The starting design is an antibody Fv set against the catalytic subunit of bacterial molybdopterin synthase, with both its heavy chain (HC) and light chain (LC) in contact.

Target: MKITCLQVNPTMYHLIQQIKKHPDYHQCGMILCHEGVVRQTSICGKKVSRLRVDVNTGALQKIIAHYQAKPGIVDVLVEIYEQVDLNVGDTIMFLVVAGDVRDNVIETLTEALNDIKTSVTTKTEYYAE

Starting design: VH: DVQLQESGPSLVKPSQTLSLTCSVTGDSDILFHWSWIRKFPGNRLEYMGYVSLTGRTTYNPSLKSRISITRDTSKNQYYLDLNSVTTEDTATYYCANYYFYYWGQGTLVTVSA VL: DIVLTQSPATLSVTPGNSVSLSCRASQSADGILHWYQQKSHESPRLLIKYVSKRLSGIPSRFRGRGRGTRFRLSINSVETEDFGMYFCQQGSGDGLTFGGGTKLEIK

Predicted complex (target, then binder):
Amino acid sequence: MKITCLQVNPTMYHLIQQIKKHPDYHQCGMILCHEGVVRQTSICGKKVSRLRVDVNTGALQKIIAHYQAKPGIVDVLVEIYEQVDLNVGDTIMFLVVAGDVRDNVIETLTEALNDIKTSVTTKTEYYAE
Amino acid sequence: DVQLQESGPSLVKPSQTLSLTCSVTGDSDILFHWSWIRKFPGNRLEYMGYVSLTGRTTYNPSLKSRISITRDTSKNQYYLDLNSVTTEDTATYYCANYYFYYWGQGTLVTVSA
Amino acid sequence: DIVLTQSPATLSVTPGNSVSLSCRASQSADGILHWYQQKSHESPRLLIKYVSKRLSGIPSRFRGRGRGTRFRLSINSVETEDFGMYFCQQGSGDGLTFGGGTKLEIK
């Protein structure tokens, strides 16, 4: 008998499993997953040592509801690591979109991600000396 | 499949803390976001708050000074603590997932002397 | 908070007839308006999300409509299993509220 002492499953696993338990899962033709991670280099080219994220919860809730309501979309799930210091390589956020066909899902993920970055998150980067 | 079961005392005295557990069974290695909702006598429903997969909480502002929602991911259990209860906290308490398409069976908690 | 007013409080109907339940919001719900059914001794059941999107397994006789601050749930040709409480709900997160409910009962 193989008995494995499994570690706690990663957050992305749980997000995908939630979608598979959605009452409308049978309508899904695609689950698309985005994991944002801390890069070593900021957009401006500076070397990042750590990152901290603040979240506008009201804006996040409205954006999730907006995209969940779109035709062909079954679910939109978001987890953001806020109010903690993140090191290079750490996860900033997960965004998972499930829906009927590829074009609907890809468009929704792209637009939702842009809206989250524009309206929901505020990043404070700390640079290496 | 996924099943939710609330548990805890059915009778609590005023000024005490109401403590409830939501147990998730059926597919026990899957973590969810869980919310607590209560239904008062007279059929009024009230959203209380939730706890996310990573432990982030959001509470109804009317309860924020008295409520705590916590989790034990190793047991796939979620907990509600409501402090300083009064008879106005008598209600049926439900756990449900964040988007409210899975609900527990509910547990009636009566607050009386 | 957005207040949801449901009317009528009680609606008596003979099975086979059609009904319409009203939910009015004190300000725009931004299309985040859902309908639940709760039968006696059961937990709430989500019927319709985002005004008009019926969940899988919900009979087609249930239809949601509305915009802005005025929303309706229609039940065409009411069946005996449809009797119970109906709630509307708006919003998400800490501003989430429910209406006071409409009881659908046999005439």
């Amino acid at each position: 008998m193989k008995i494995t002492c499994l570690q706690v499953n990663p957050t992305m696993y749980h997000l995908i499993q939630q979608i598979k338990k959605h009452p409308d899962y049978h309508q899904c033709g695609m689950i698309l997953c985005h994991e944002g991670v801390v890069r070593q280099t900021s957009i401006c080219g500076k070397k990042v040592s750590r990152l901290r994220v603040d979240v506008n919860t009201g804006a996040l809730q409205k954006i999730i509801a907006h995209y969940q309501a779109k035709p062909g979309i079954v679910d939109v799930l978001v987890e953001i690591y806020e109010q903690v210091d993140l090191n290079v390589g750490d996860t900033i956020m997960f965004l998972v979109v499930a829906g009927d066909v590829r074009d609907n899902v890809i468009e929704t993920l792209t637009e939702a991600l842009n809206d989250i970055k524009t309206s929901v998150t505020t990043k404070t980067e700390y640079y290496a000396e | 499949d996924v099943q939710l079961q609330e548990s805890g005392p059915s009778l609590v005295k005023p000024s005490q803390t109401l403590s409830l557990t939501c147990s998730v069974t059926g597919d026990s290695d899957i973590l969810f976001h869980w919310s607590w909702i209560r239904k008062f006598p007279g059929n009024r429903l009230e959203y209380m708050g939730y706890v996310s997969l990573t432990g982030r909480t959001t509470y109804n502002p009317s309860l924020k000074s008295r409520i705590s929602i916590t989790r034990d991911t190793s047991k796939n259990q979620y907990y509600l603590d409501l402090n300083s209860v009064t008879t106005e906290d008598t209600a049926t308490y439900y756990c449900a997932n964040y988007y409210f398409y899975y609900w527990g069976q509910g547990t009636l908690v009566t607050v009386s002397a | 908070d957005i207040v949801l007013t449901q009317s009528p409080a009680t609606l008596s109907v003979t099975p086979g007839n059609s009904v319409s339940l009203s939910c009015r919001a004190s300000q725009s719900a931004d299309g985040i308006l859902h309908w639940y059914q709760q039968k006696s001794h059961e937990s709430p059941r989500l019927l319709i999300k985002y005004v008009s999107k019926r969940l899988s397994g919900i009979p087609s006789r249930f239809r949601g409509r509305g915009r802005g601050t005025r929303f309706r749930l229609s039940i065409n040709s009411v069946e005996t299993e449809d009797f119970g409480m109906y709630f509307c709900q708006q919003g998400s997160g800490d501003g989430l509220t429910f209406g006071g409910g409409t009881k659908l009962e046999i005439k």

All structures and outcomes here come from computation, not from measurement. Numbering is sequential along each chain, and residues without an HC or LC label are the target's.

The first HC loop lies along the helix carrying His14, Gln18 and Lys21, while the second reaches Glu79 and Tyr81. The third HC loop and second LC loop meet around Pro23, and the LC also covers the helix bearing Ala65, Gln68 and Ala69.

## Variant 1: HC 54 and LC 50

HC threonine 54 goes to isoleucine, and LC tyrosine 50 to glutamine. The threonine hydrogen-bonds to Glu79 and touches Tyr81; the tyrosine covers Ala65, Gln68 and Ala69, hydrogen-bonding to Gln68. As far as predicted binding goes, the pair is beneficial, and this becomes the parent.

HC Ile54 rests against Glu79, Ile80 and Tyr81, while LC Gln50 keeps only Ala69. Nonpolar packing may repay the threonine's lost hydrogen bond, but this variant cannot divide the credit.

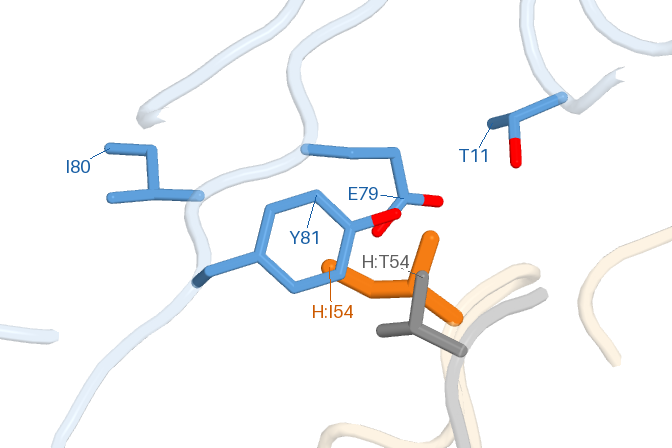
HC threonine 54 to isoleucine near Glu79, Ile80 and Tyr81, with the old side chain gray, the new one orange and target residues blue. In every panel, a dashed line is a polar contact in that particular model; only those that persist from model to model count as bonds in the text.

## Variant 2: HC 58

HC threonine 58, which grazes Thr57 and Gln61, goes to tyrosine. The computed binding call is essentially no change, and the parent stays.

The ring finds no lasting partner, so its bulk probably adds little. HC Leu31 loses a backbone hydrogen bond to Gln18.

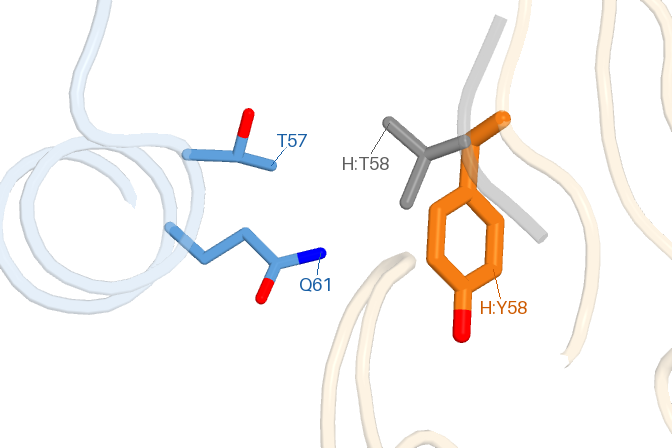
HC threonine 58 to tyrosine, with Thr57 and Gln61.

## Variant 3: HC 54 and LC 55

HC isoleucine 54, lying on Glu79 through Tyr81, goes to proline, and LC leucine 55, on Pro23, to isoleucine. This variant is predicted to bind far worse and is dropped.

No reliable pose emerges, so there are no contacts to interpret. Proline may distort its loop, although the LC change could also contribute.

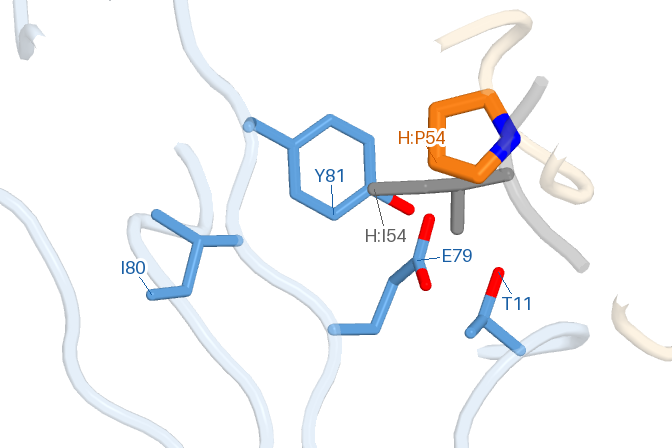
HC isoleucine 54 to proline, with Thr11, Glu79, Ile80 and Tyr81.

## Variant 4: aromatics at HC 54 and LC 55

At the same contacts, HC isoleucine 54 goes to tryptophan and LC leucine 55 to phenylalanine. The prediction is a large impairment, so the parent stands.

Again the binder cannot be placed with confidence. Crowding by either ring is possible, but that is conjecture.

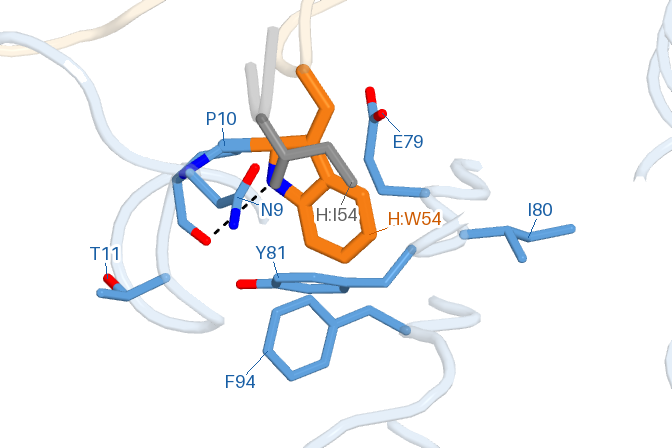
HC isoleucine 54 to tryptophan, with Thr11, Glu79, Tyr81 and Phe94.

## Variant 5: HC 30 and HC 33

HC isoleucine 30, against Gln17, goes to serine, and HC histidine 33, hydrogen-bonded to Gln18, to threonine. With both, the modelled complex seems about as tightly bound, and neither is kept.

HC Ser30 still touches Gln17, while HC Thr33 scarcely reaches Gln18 or Glu79. Smaller polar side chains appear tolerated, at least together.

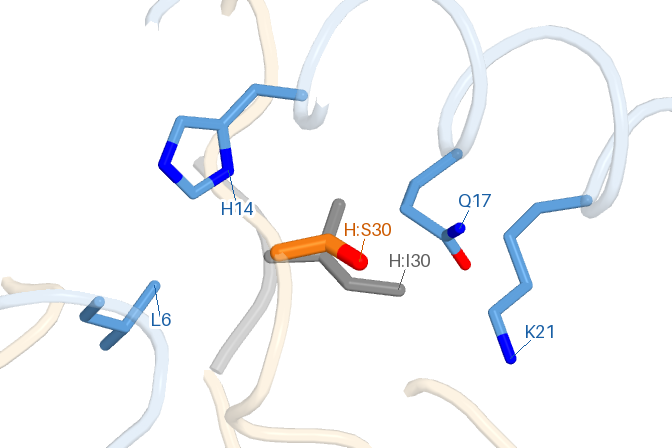
HC isoleucine 30 to serine, with His14, Gln17 and Lys21.

## Variant 6: HC 98 and LC 53

HC tyrosine 98, which has no stable target contact, goes to histidine. LC lysine 53, hydrogen-bonded to the Ala69 backbone, goes to arginine. The prediction flags this pair as probably tighter than the parent, and both carry forward.

LC Arg53 bonds to the backbones of Lys70 and Ile73, while HC His98 only brushes Gln68, Val76 and Leu77. Arginine's several donors plausibly suit these carbonyls, though the histidine may matter too.

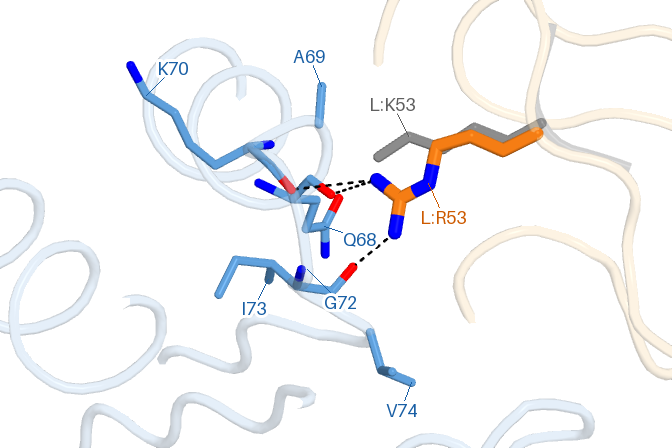
LC lysine 53 to arginine, with Ala69, Lys70 and Ile73.

## Variant 7: HC 33 and LC 53

HC histidine 33, now touching and hydrogen-bonding to Glu79, goes to glutamine. LC arginine 53, holding the Lys70 and Ile73 backbones, goes to tyrosine. For predicted binding, the combination is neutral, and the parent remains.

HC Gln33 hydrogen-bonds to Gln18, and LC Tyr53 to Asp24 and Gln27. The changes could each be harmless or could cancel.

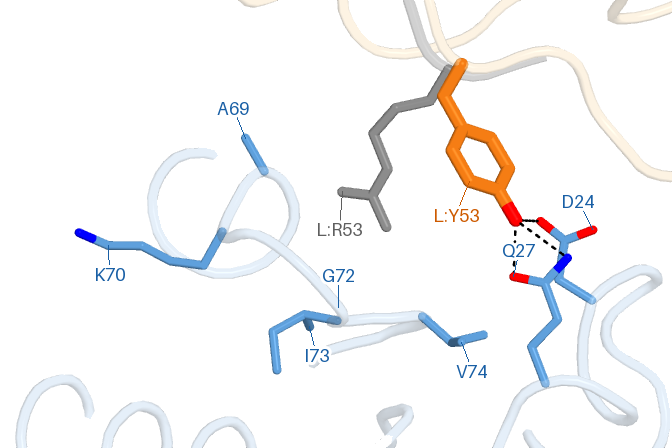
LC arginine 53 to tyrosine, with Asp24, Gln27, Lys70 and Ile73.

## Variant 8: LC 53

LC arginine 53, with those same backbone bonds, goes to leucine on its own. The computed call is a loss, so arginine stays.

Leucine makes no persistent contact. Its side chain cannot donate a hydrogen bond, which suggests that arginine's polar reach is useful here.

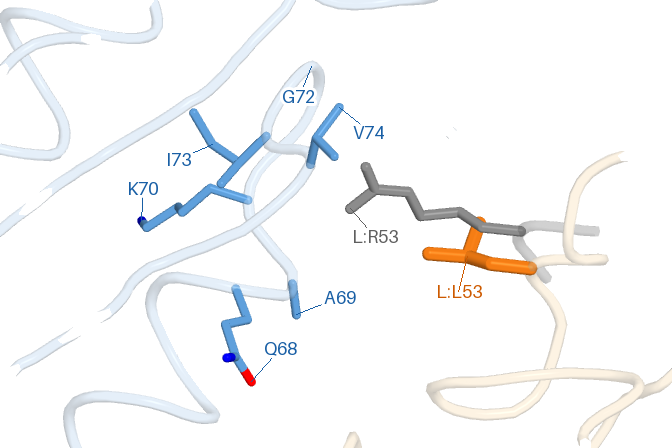
LC arginine 53 to leucine, with Ala69, Lys70 and Ile73.

## Variant 9: HC 30 and LC 93

HC isoleucine 30, against Gln17 and Lys21, goes to proline, and LC glycine 93, skimming Gln61, to leucine. The variant is expected to bind far worse and is set aside.

HC Pro30 comes away from the target, and neighboring HC Leu31 loses its backbone bond to His14. LC Leu93 still only skims Gln61, while LC Ser92 loses its bond there. Either change may disturb its loop's shape.

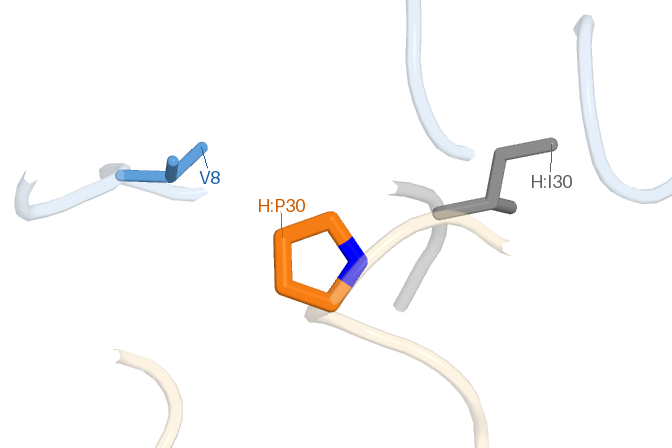
HC isoleucine 30 to proline, with Val8 and the old binder overlaid on the new pose.

## Variant 10: HC 54 and LC 92

HC isoleucine 54, on Glu79 and Tyr81, goes to serine. LC serine 92, hydrogen-bonded to the Gln61 backbone, goes to tyrosine. The modelled effect is a probable impairment, and neither is retained.

HC Ser54 hydrogen-bonds to Glu79 and still touches Tyr81. LC Tyr92 trades its bond for packing against Gln61 and Ala65, and LC Arg53 lets go of Lys70. The new contacts apparently fail to cover the losses.

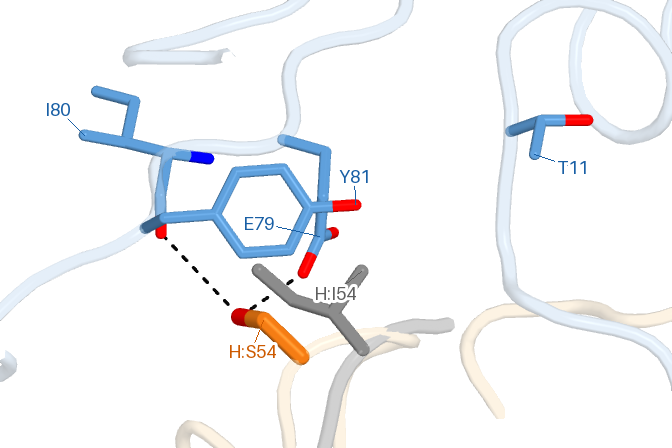
HC isoleucine 54 to serine, with Glu79, Ile80 and Tyr81.

## Variant 11: HC 33

HC histidine 33, engaged with Glu79, goes to glutamine, this time alone. With this change, the predicted complex seems more tightly bound, and it becomes the parent.

HC Gln33 hydrogen-bonds to Gln18. Elsewhere HC His98 gains a bond to Asp75 and HC Val2 meets Lys21, while HC Tyr99 leaves Gln68. The flexible amide may let the whole HC settle better. In variant 7, then, LC Tyr53 probably cancels this benefit.

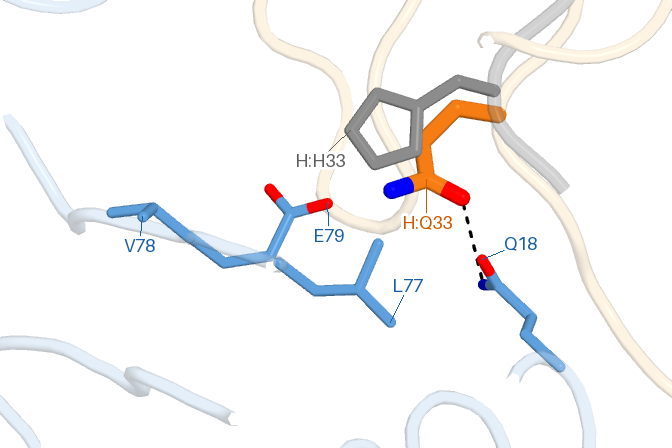
HC histidine 33 to glutamine, with Gln18, Leu77 and Glu79.

## Variant 12: HC 30 and HC 101

HC isoleucine 30, on Gln17 and Lys21, goes to valine, and HC tyrosine 101, on Pro23, to proline. The prediction flags this as much looser than the parent, which stays.

Both new residues keep those partners, but HC His98 loses Asp75 and Leu77, and HC Tyr99 loses His22. Since HC 30 tolerates even serine in variant 5, proline reshaping the third HC loop is the likelier cause.

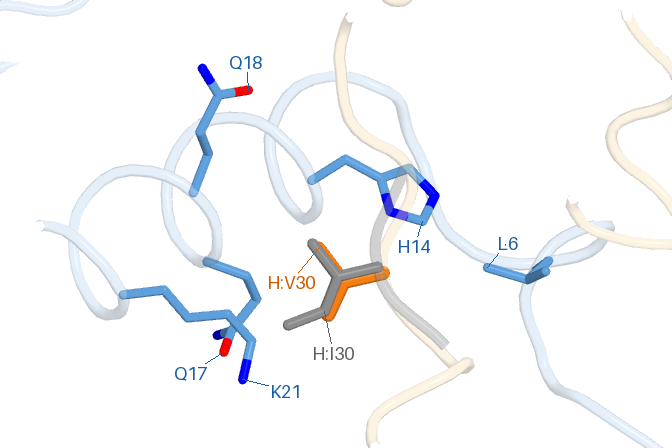
HC isoleucine 30 to valine, with Gln17, Gln18 and Lys21.

## Variant 13: LC 50

LC glutamine 50, touching Ala69, goes back to tyrosine. As far as computed binding goes, the reversal is detrimental, so glutamine remains.

The ring regains Ala65 and its bond to Gln68, but HC Val2, HC Ile54 and HC Arg56 lose Lys21, Ile80 and Val55 respectively. The bulkier residue may fit locally at the expense of the HC's seating.

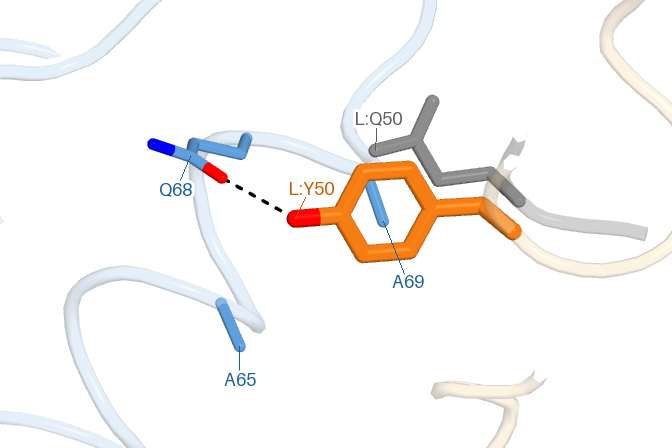
LC glutamine 50 to tyrosine, with Ala65, Gln68 and Ala69.

## Variant 14: HC 33 and HC 54

HC glutamine 33, bonded to Gln18, goes to asparagine, and HC isoleucine 54, on Glu79 through Tyr81, to tryptophan. The predicted binding call is a large loss, and the parent is kept.

The shorter amide hardly reaches Gln18. Tryptophan spreads onto Thr11, Met93 and Phe94, but HC Leu31 loses its backbone bond to His14, HC Leu53 leaves His14, and HC Phe32 leaves Lys21. The ring may lever the binder off that helix, though neither change is isolated.

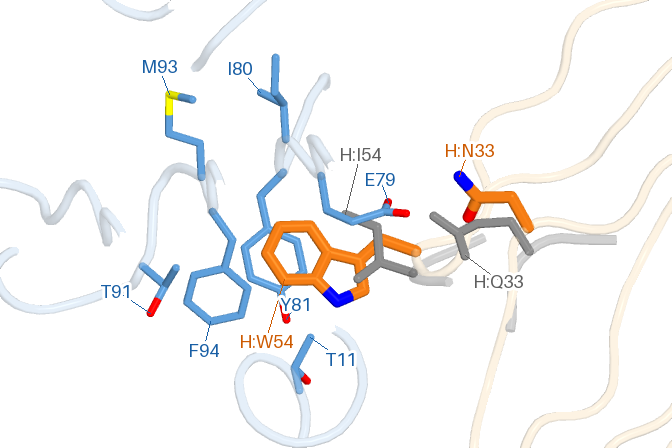
HC isoleucine 54 to tryptophan and HC glutamine 33 to asparagine, with Thr11, Glu79, Tyr81, Met93 and Phe94.

## The final design

The best design is variant 11, predicted to bind far better than the start, with a confidently modelled interface. Its changed residues are HC Gln33, HC Ile54, HC His98, LC Gln50 and LC Arg53.

Final design: VH: DVQLQESGPSLVKPSQTLSLTCSVTGDSDILFQWSWIRKFPGNRLEYMGYVSLIGRTTYNPSLKSRISITRDTSKNQYYLDLNSVTTEDTATYYCANHYFYYWGQGTLVTVSA VL: DIVLTQSPATLSVTPGNSVSLSCRASQSADGILHWYQQKSHESPRLLIKQVSRRLSGIPSRFRGRGRGTRFRLSINSVETEDFGMYFCQQGSGDGLTFGGGTKLEIK

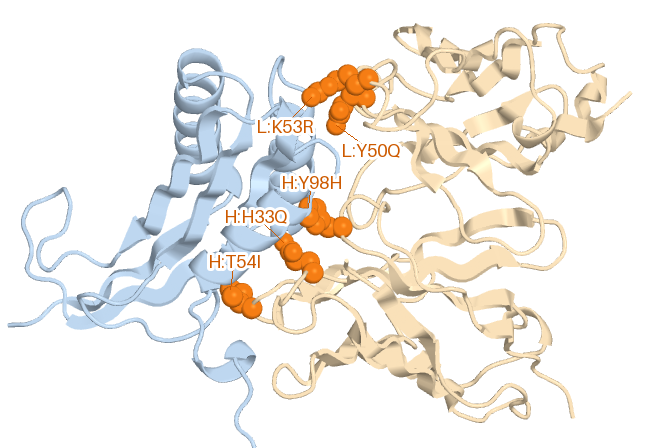
The final complex, with the target pale blue, the binder pale orange and side chains that differ from the start as orange spheres.

The predictions favor a binder that holds the His14 to Lys21 helix and the Glu79 region together. HC Leu31, HC Phe32 and HC Leu53 supply nonpolar packing, flanked by salt bridges from HC Asp27 to Lys21 and HC Arg56 to Glu82, although none of these is varied. Glutamine is favored at HC 33, where it reaches Gln18. A medium-sized hydrophobe seems to suit HC 54, and histidine HC 98, but both judgments rest on paired changes.

On the LC, the predictions favor glutamine over tyrosine at 50, and at 53 a long donor, arginine, that reaches the Ile73 backbone where leucine and tyrosine do not. They argue against proline in the contacting HC loops and tryptophan at HC 54, since every variant carrying one fares far worse, though always alongside another change. Extra contact at one spot is not expected to help when it costs the grip elsewhere.